Substitutions in a nanobody designed against HypC

A tyrosine on a β-strand, with a histidine and several leucines nearby, marks this site on HypC, a hydrogenase maturation factor from Pseudomonadota. Every structure and every verdict on binding here comes from computation rather than experiment.

Target sequence: MCLAIPARVVSVDSDEMAIVALEGIRKPVSTALLEEVAVGDYVLVHVGYALHKLSEEEAERTLQLMAEAGVLAEELEEMAGEPVVGTDA

Starting nanobody, numbered sequentially rather than by an antibody scheme: QVQLQESGGGLVQAGGSLRLSCAASGFTSSIDLTGWYRQAPGKEREFVAAIFRDGDLEYADSVKGRFTISRDNAKNTVYLQMNSLKPEDTAVYYCAAMYGYYSPLYKYWGQGTQVTVSS

A model of the two together, with the target as the first chain:
């Protein structure tokens, strides 16, 4: 619940909802603020809301900058939510 | 009835400042986020800034350092302070609010306020 993170839309469920993915992590997000959303689009996500669309290039650049700043792993962990039972913390 | 009312738009010269207001009324629960979007003629609506219930902020890259979003909970009003305005900031600015997480029934938009930045 910190930084906004780019993710790719992998399904559009209905009623302004979609599933997004990043690095194998999938999360439902609200797309209610967006005019058009399609599978394959990249969106900037914060606390379960897709705020706007990004080009693939913008999303890749943003993720690269987050990795270079050393914050990407923390944001992926927060996006993934609770740890899986039976794995090391 | 639920309403969002924008105000504060107008004509300003480049380098100038404006403060937009988004007054919310009729809401029966806490708003999860209030955001500002803008749309110039012939372009898609573009995200500008958002403030979340817990105080987290997000800005579009094009406005970082120039725009500040803030909230006055006593007045149910969210503000967008726009400094160092440029002609490319010209657009209709819309306020949006959501609560109820994933539910489209709790999505609301204002009518928009025109911001025009002349060179």
């Amino acid at each position: 619940m910190c930084l906004a993170i780019p993710a790719r839309v992998v399904s559009v469920d209905s009623d302004e909802m979609a599933i997004v993915a990043l690095e194998g992590i999938r999360k439902p997000v609200s797309t209610a603020l967006l005019e058009e959303v399609a599978v394959g689009d990249y969106v900037l996500v914060h606390v379960g809301y897709a705020l706007h669309k990004l080009s693939e290039e913008e999303a890749e650049r943003t993720l690269q900058l987050m990795a270079e700043a050393g914050v990407l792993a923390e944001e992926l962990e927060e996006m993934a939510g609770e740890p899986v039972v039976g794995t090391d913390a | 009835q639920v309403q969002l009312q924008e105000s504060g738009g107008g004509l300003v010269q480049a380098g100038g400042s404006l403060r937009l207001s988004c007054a919310a009324s009729g809401f029966t629960s806490s708003i999860d986020l209030t955001g500002w979007y803008r749309q110039a003629p012939g372009k898609e609506r573009e995200f500008v800034a958002a403030i979340f219930r817990d105080g987290d902020l997000e800005y579009a890259d094009s406005v970082k350092g120039r725009f500040t979003i803030s909230r006055d909970n006593a007045k149910n009003t969210v503000y967008l302070q726009m400094n160092s305005l440029k002609p490319e900031d010209t657009a209709v600015y819309y306020c949006a609010a959501m609560y109820g997480y994933y539910s489209p029934l709790y999505k609301y938009w204002g009518q928009g306020t025109q911001v025009t930045v002349s060179s």

The tyrosine is target Y49, which meets binder CDR1 and CDR3. CDR2 covers target H46, V47 and L51, while the framework reaches target L33, E35, L51 and H52. Each mutant is made from, and compared with, the best design so far, called the reference.

D32->H with F52->I is predicted to weaken binding greatly. In the reference, binder D32 in CDR1 hydrogen-bonds to target Y49, and binder F52 in CDR2 lies against target H46, V47 and L51. The mutant cannot be placed reliably, and either substitution could be responsible.

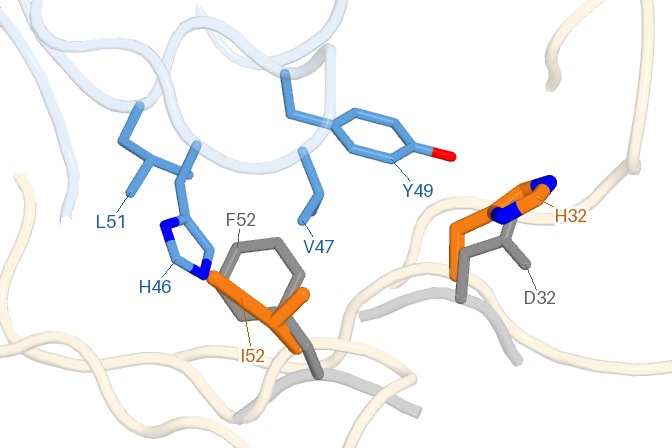
D32->H and F52->I overlaid on the reference pose, with old side chains gray, new ones orange, and target H46, V47, Y49 and L51 blue. Only one of the repeated predictions is pictured each time, with dashes for its possible hydrogen bonds; some don't hold up in repeat predictions, and the text doesn't count them.

F52->H with A96->W is computed to be strongly unfavorable. Histidine puts a smaller, more polar ring in CDR2, while tryptophan adds bulk where binder A96 only grazes target L33. No dependable pose emerges, so lost packing and crowding are both conjectures.

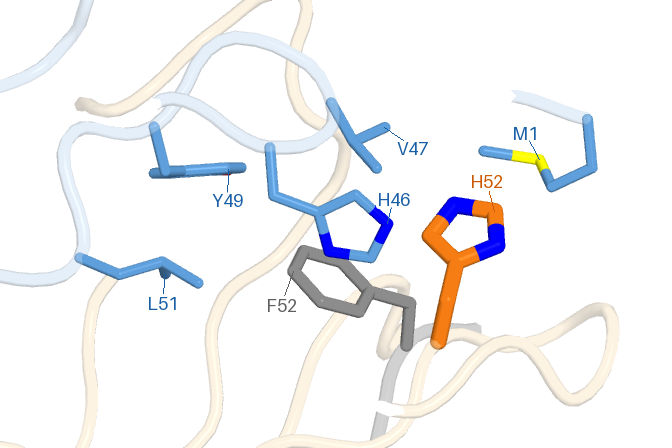
F52->H beside target H46, V47, Y49 and L51.

Pairing E58->G with Y102->A is predicted to weaken binding sharply. Binder E58 in CDR2 hydrogen-bonds to target H46 and the A4 backbone, whereas binder Y102 in CDR3 has no persistent contact. Glycine cannot supply those side-chain bonds, a plausible cost, though the mutant's placement is uncertain.

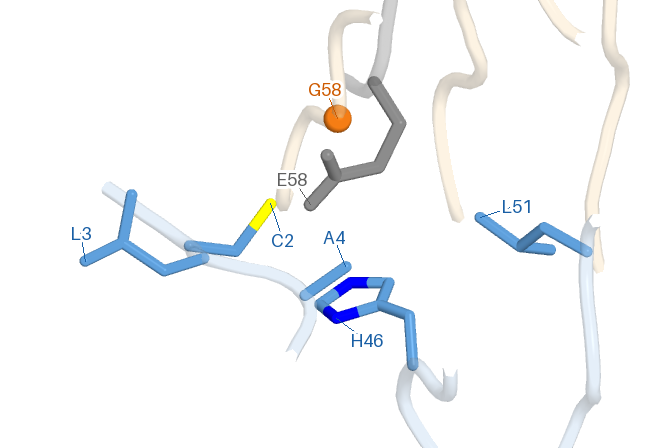
E58->G near target A4, H46 and L51.

D56->M with S103->G is computed to be favorable and becomes the reference. Binder M56 rests on target H46 without the aspartate's hydrogen bond, and binder D54 now bonds to that histidine. Binder E58 trades target A4 for L44, binder F52 gains target Y49, and the new CDR3 glycine brushes target G86 and T87. Better CDR2 packing or a more flexible CDR3 could explain the gain.

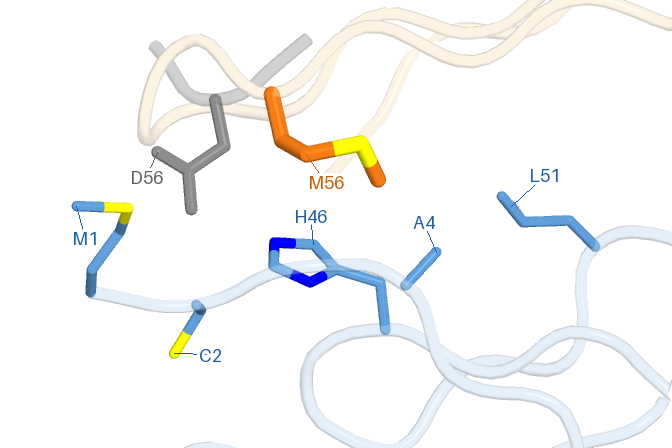
D56->M among target C2, A4, H46 and L51.

F52->I with M56->Y is predicted to weaken binding severely. Both binder positions contact target H46 in the reference. A branched chain may cover this surface poorly, or tyrosine may crowd it, but the model gives no trustworthy arrangement to inspect.

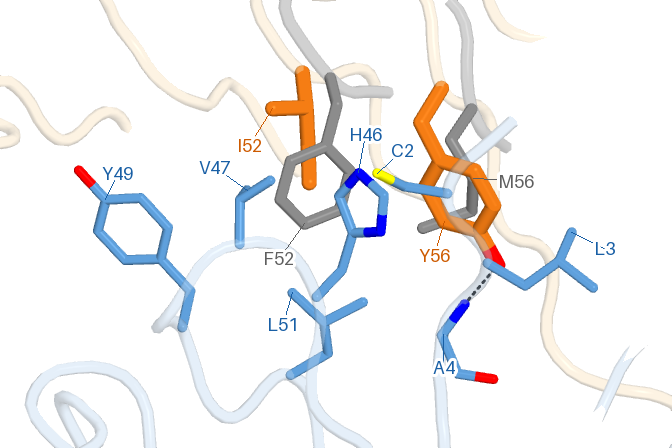
M56->Y and F52->I with target A4, H46, V47, Y49 and L51.

Together, Y102->D, P104->T and L105->Q are predicted to strengthen binding, and all three carry forward. Binder position 102 gives up target P83. Binder position 105 exchanges packing against target Y49, V85 and G86 for hydrogen bonds to target S30 and the E16 backbone. The backbone bond to target G86 passes from binder Y101 to G103, suggesting that CDR3 settles differently, perhaps helped by losing the rigid proline.

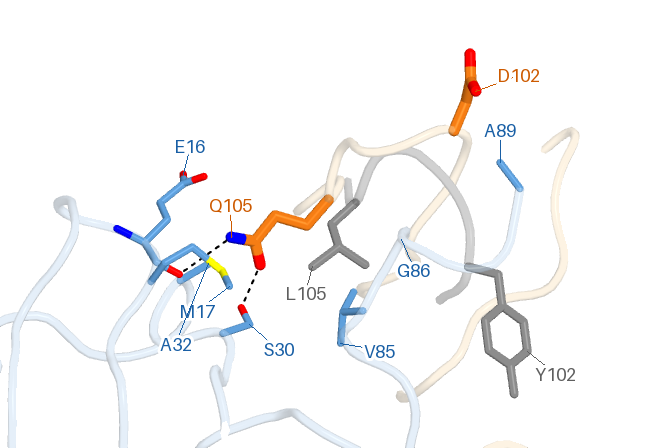
L105->Q and Y102->D near target E16, S30, V85 and G86.

D54->Q with M98->T is computed to be highly unfavorable. Binder Q54 loses the hydrogen bond to target H46 and only skims V47. In CDR3, the shorter T98 keeps target L33 and Y49 but no longer reaches A32. Either loss may contribute.

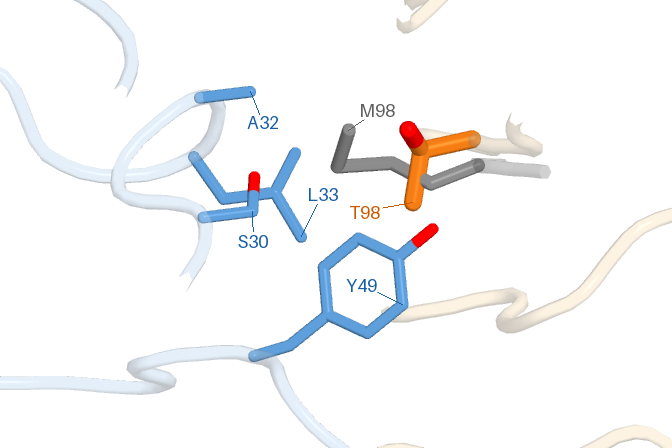
M98->T facing target A32, L33 and Y49.

Y99->R with Q105->T is computed to be roughly neutral, so the reference stays. Binder position 99 hardly meets target Y49 with either side chain. Binder T105 drops the glutamine's hydrogen bonds and leans on target V85, which suggests that those bonds are replaceable.

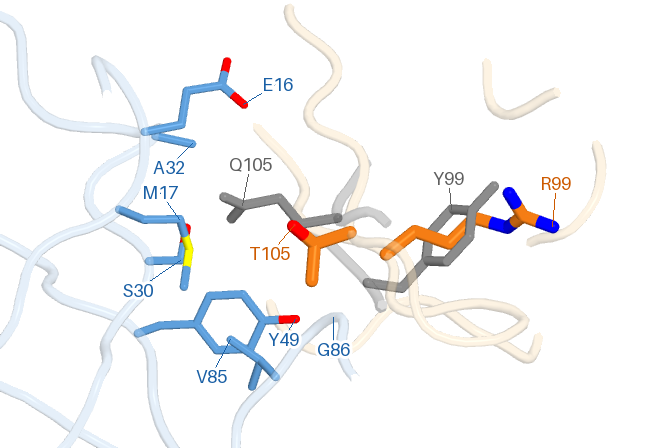
Q105->T and Y99->R with target E16, S30, Y49 and V85.

Combining F52->V and K107->R is predicted to weaken binding greatly. Binder R107 in CDR3 preserves the salt bridge to target E16 and the bond to the A32 backbone, but loses target L33. Binder V52 retains target H46 and V47 while losing Y49 and L51, apparently too small to span the patch. Binder G103 also loses its bond to target G86.

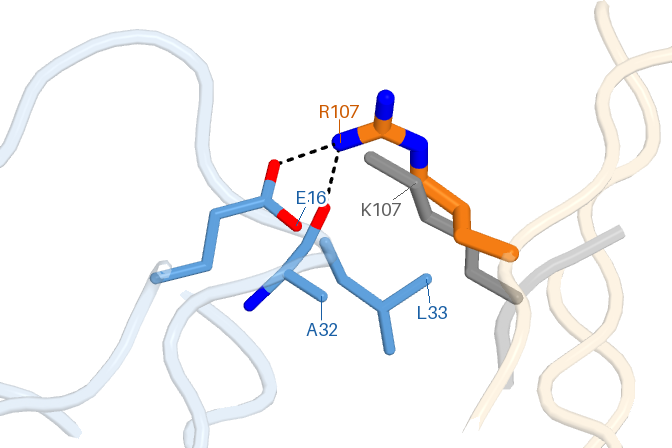
K107->R beside target E16, A32 and L33.

F52->M with G103->A is computed to be unfavorable. Binder A103 keeps the backbone bond to target G86, but binder M52 contacts only target H46. A flexible chain seems a poor substitute for the broad ring, although alanine may carry its own cost.

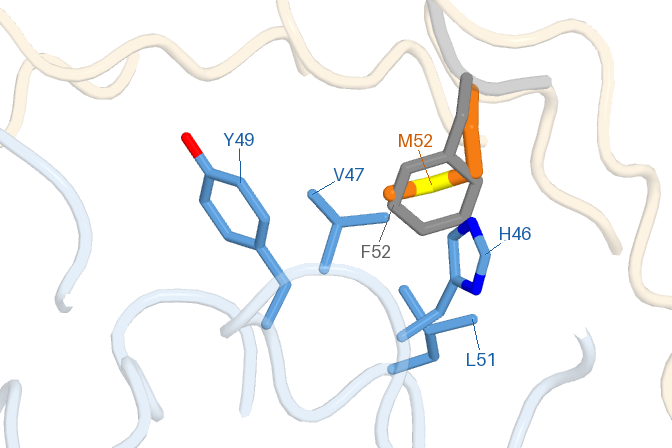
F52->M with target H46, V47, Y49 and L51.

The mutant carrying D32->V, A96->I and T104->N is computed to be strongly unfavorable. Binder positions 96 and 104 have only glancing contacts in the reference, while valine cannot reproduce the hydrogen bond from binder D32 to target Y49. That loss is a reasonable suspect, but no reliable pose confirms it.

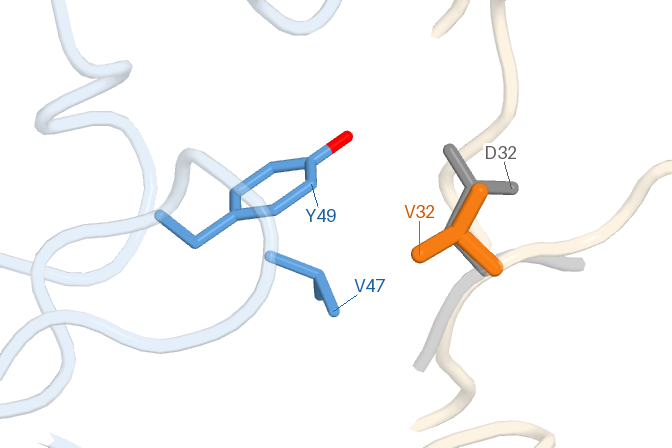
D32->V near target V47 and Y49.

D32->S with Q105->Y is predicted to weaken binding by a wide margin. Serine can hydrogen-bond but may be too short for target Y49, and tyrosine is bulkier than the glutamine that meets target E16 and S30. The new contacts remain unresolved.

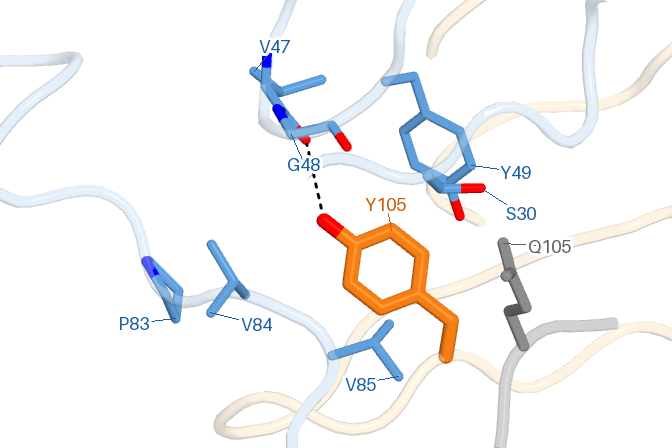
Q105->Y among target S30, Y49 and V85.

D32->R, F52->L and G103->W together are computed to be very unfavorable. They reverse a charge beside target Y49, remove the ring over target H46 and V47, and add bulk near target G86. The complex becomes uncertain, and these effects cannot be separated.

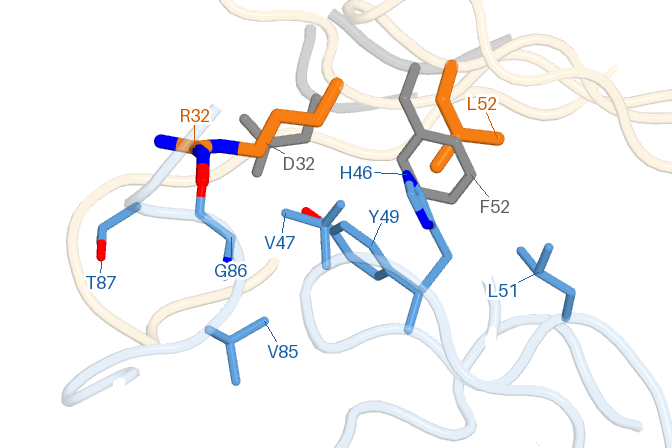
F52->L and D32->R with target H46, V47, Y49 and L51.

The combination D32->K, L33->F and K107->M is predicted to weaken binding drastically. Both CDR1 substitutions alter residues that rest on target Y49, and methionine lacks the charge for a salt bridge with target E16. No credible pose shows which matters most.

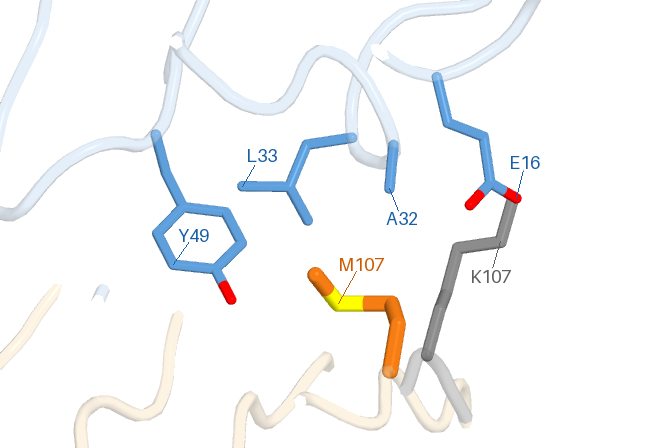
K107->M near target E16, A32 and L33.

L33->F with M98->L is computed to be strongly unfavorable. In the reference, both binder residues fit against target L33 and Y49. The replacements are still hydrophobic, yet the mutant finds no dependable placement, suggesting that shape matters here as well.

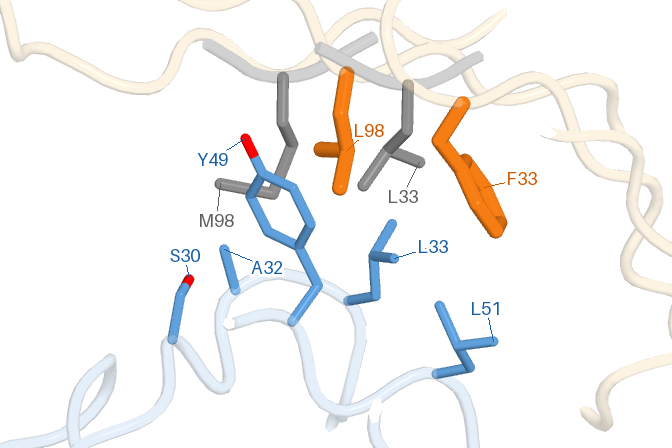
Binder M98->L and L33->F facing target A32, L33, Y49 and L51.

Introducing L33->E, A50->V and D102->S is predicted to weaken binding severely. Glutamate brings charge to a nonpolar contact with target L33 and Y49, and valine enlarges a residue close to target L51. Binder D102 only grazes target G86. Buried charge or crowding is plausible, though the pose is unreliable.

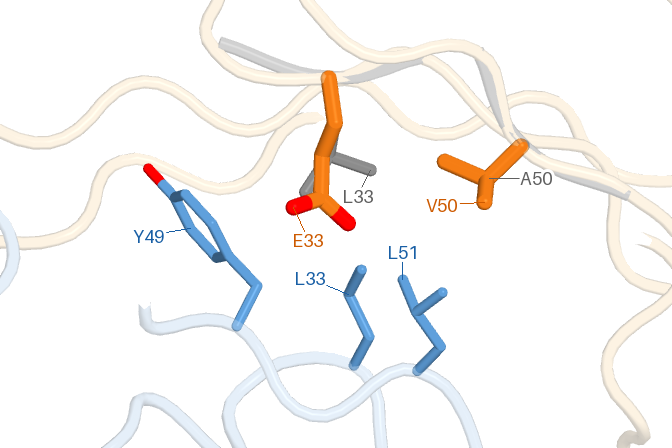
Binder L33->E and A50->V overlaid on the reference pose, with target L33, Y49 and L51.

F52->M, Y99->R and G103->E are jointly computed to be highly unfavorable. Binder M52 reaches target H46 and L51 but misses V47 and Y49, and binder E103 loses the backbone bond to target G86. Binder R99 remains peripheral, so the other two substitutions are likelier causes.

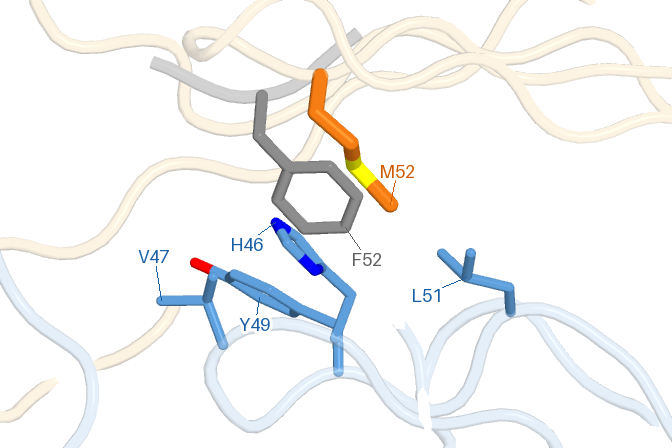
F52->M beside target H46, V47, Y49 and L51.

T104->Q with Q105->L is predicted to strengthen binding and gives a new reference. Binder position 104 still only brushes target G86. Leucine returns to binder position 105, giving up the bonds to target E16 and S30 to lie against Y49, V85 and G86. Nonpolar packing may suit this position better, in which case the earlier gain with Q105 could have come from its accompanying substitutions.

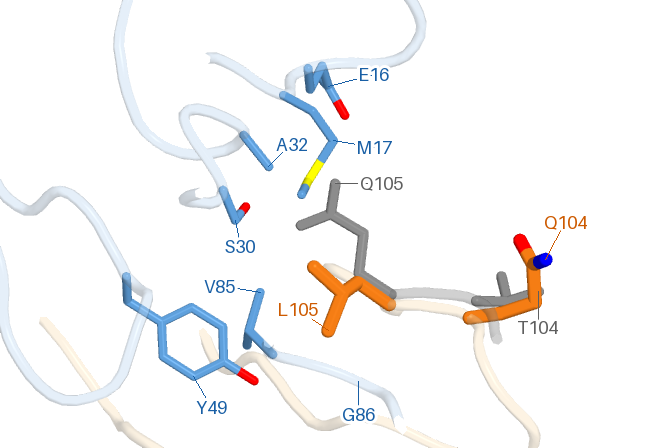
Q105->L and T104->Q among target E16, S30, Y49, V85 and G86.

G100->L with G103->A is predicted to weaken binding greatly. Binder L100 gains packing against target G86, but binder A103 loses its backbone bond there. Since alanine keeps that bond in an earlier mutant, the leucine, or the loss of both glycines together, may distort the loop.

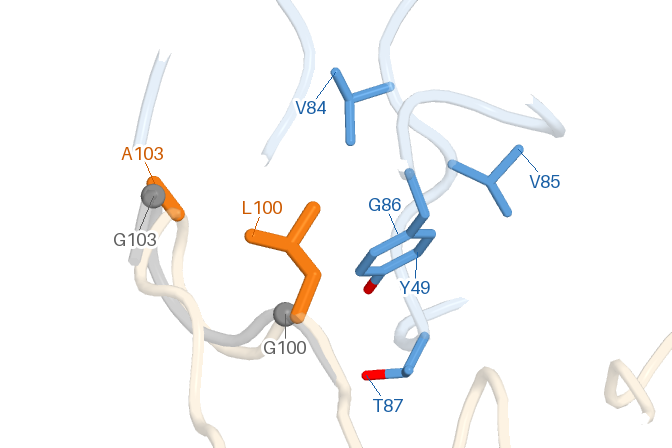
G100->L and G103->A near target Y49, V85, G86 and T87.

The best design overall is the reference reached with T104->Q and Q105->L. It differs from the start by D56->M, Y102->D, S103->G and P104->Q, is computed to be far more favorable, and has a confidently modelled interface.

Its sequence: QVQLQESGGGLVQAGGSLRLSCAASGFTSSIDLTGWYRQAPGKEREFVAAIFRDGMLEYADSVKGRFTISRDNAKNTVYLQMNSLKPEDTAVYYCAAMYGYDGQLYKYWGQGTQVTVSS

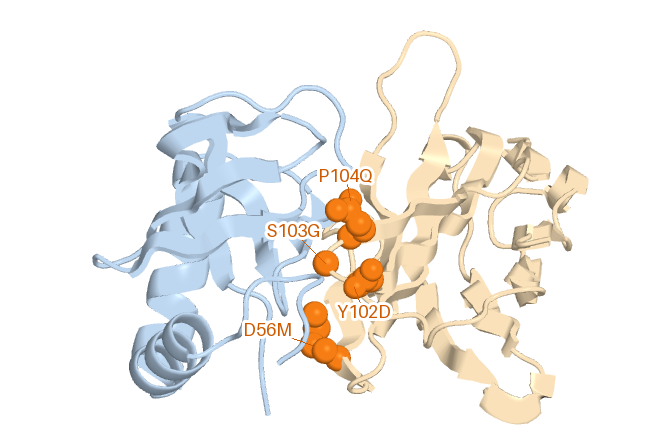
The whole final complex, with the target pale blue, the binder pale orange, and side chains that differ from the start as orange spheres.

The predictions favor a binder that surrounds target Y49 and covers the neighboring nonpolar surface. On the binder, that means a hydrogen-bonding aspartate at 32, closely fitting L33 and M98, and a phenylalanine at 52 that spans target H46, V47, Y49 and L51. Binder D54 and M56 give target H46 a polar partner and a packing partner, while binder K107 pairs with target E16. In CDR3, the favored loop has glycines at 100 and 103, a backbone bond to target G86, and leucine at 105. Framework residues Y37, R45, F47 and W109 also carry the modelled interface, with R45 bridging to target E35, but no mutant tests them.

The predictions argue against replacing binder D32 or F52, adding charge or bulk at binder 33, shortening M98, or loading the CDR3 glycine positions with large side chains. Because every mutant combines substitutions, each of these preferences remains an inference.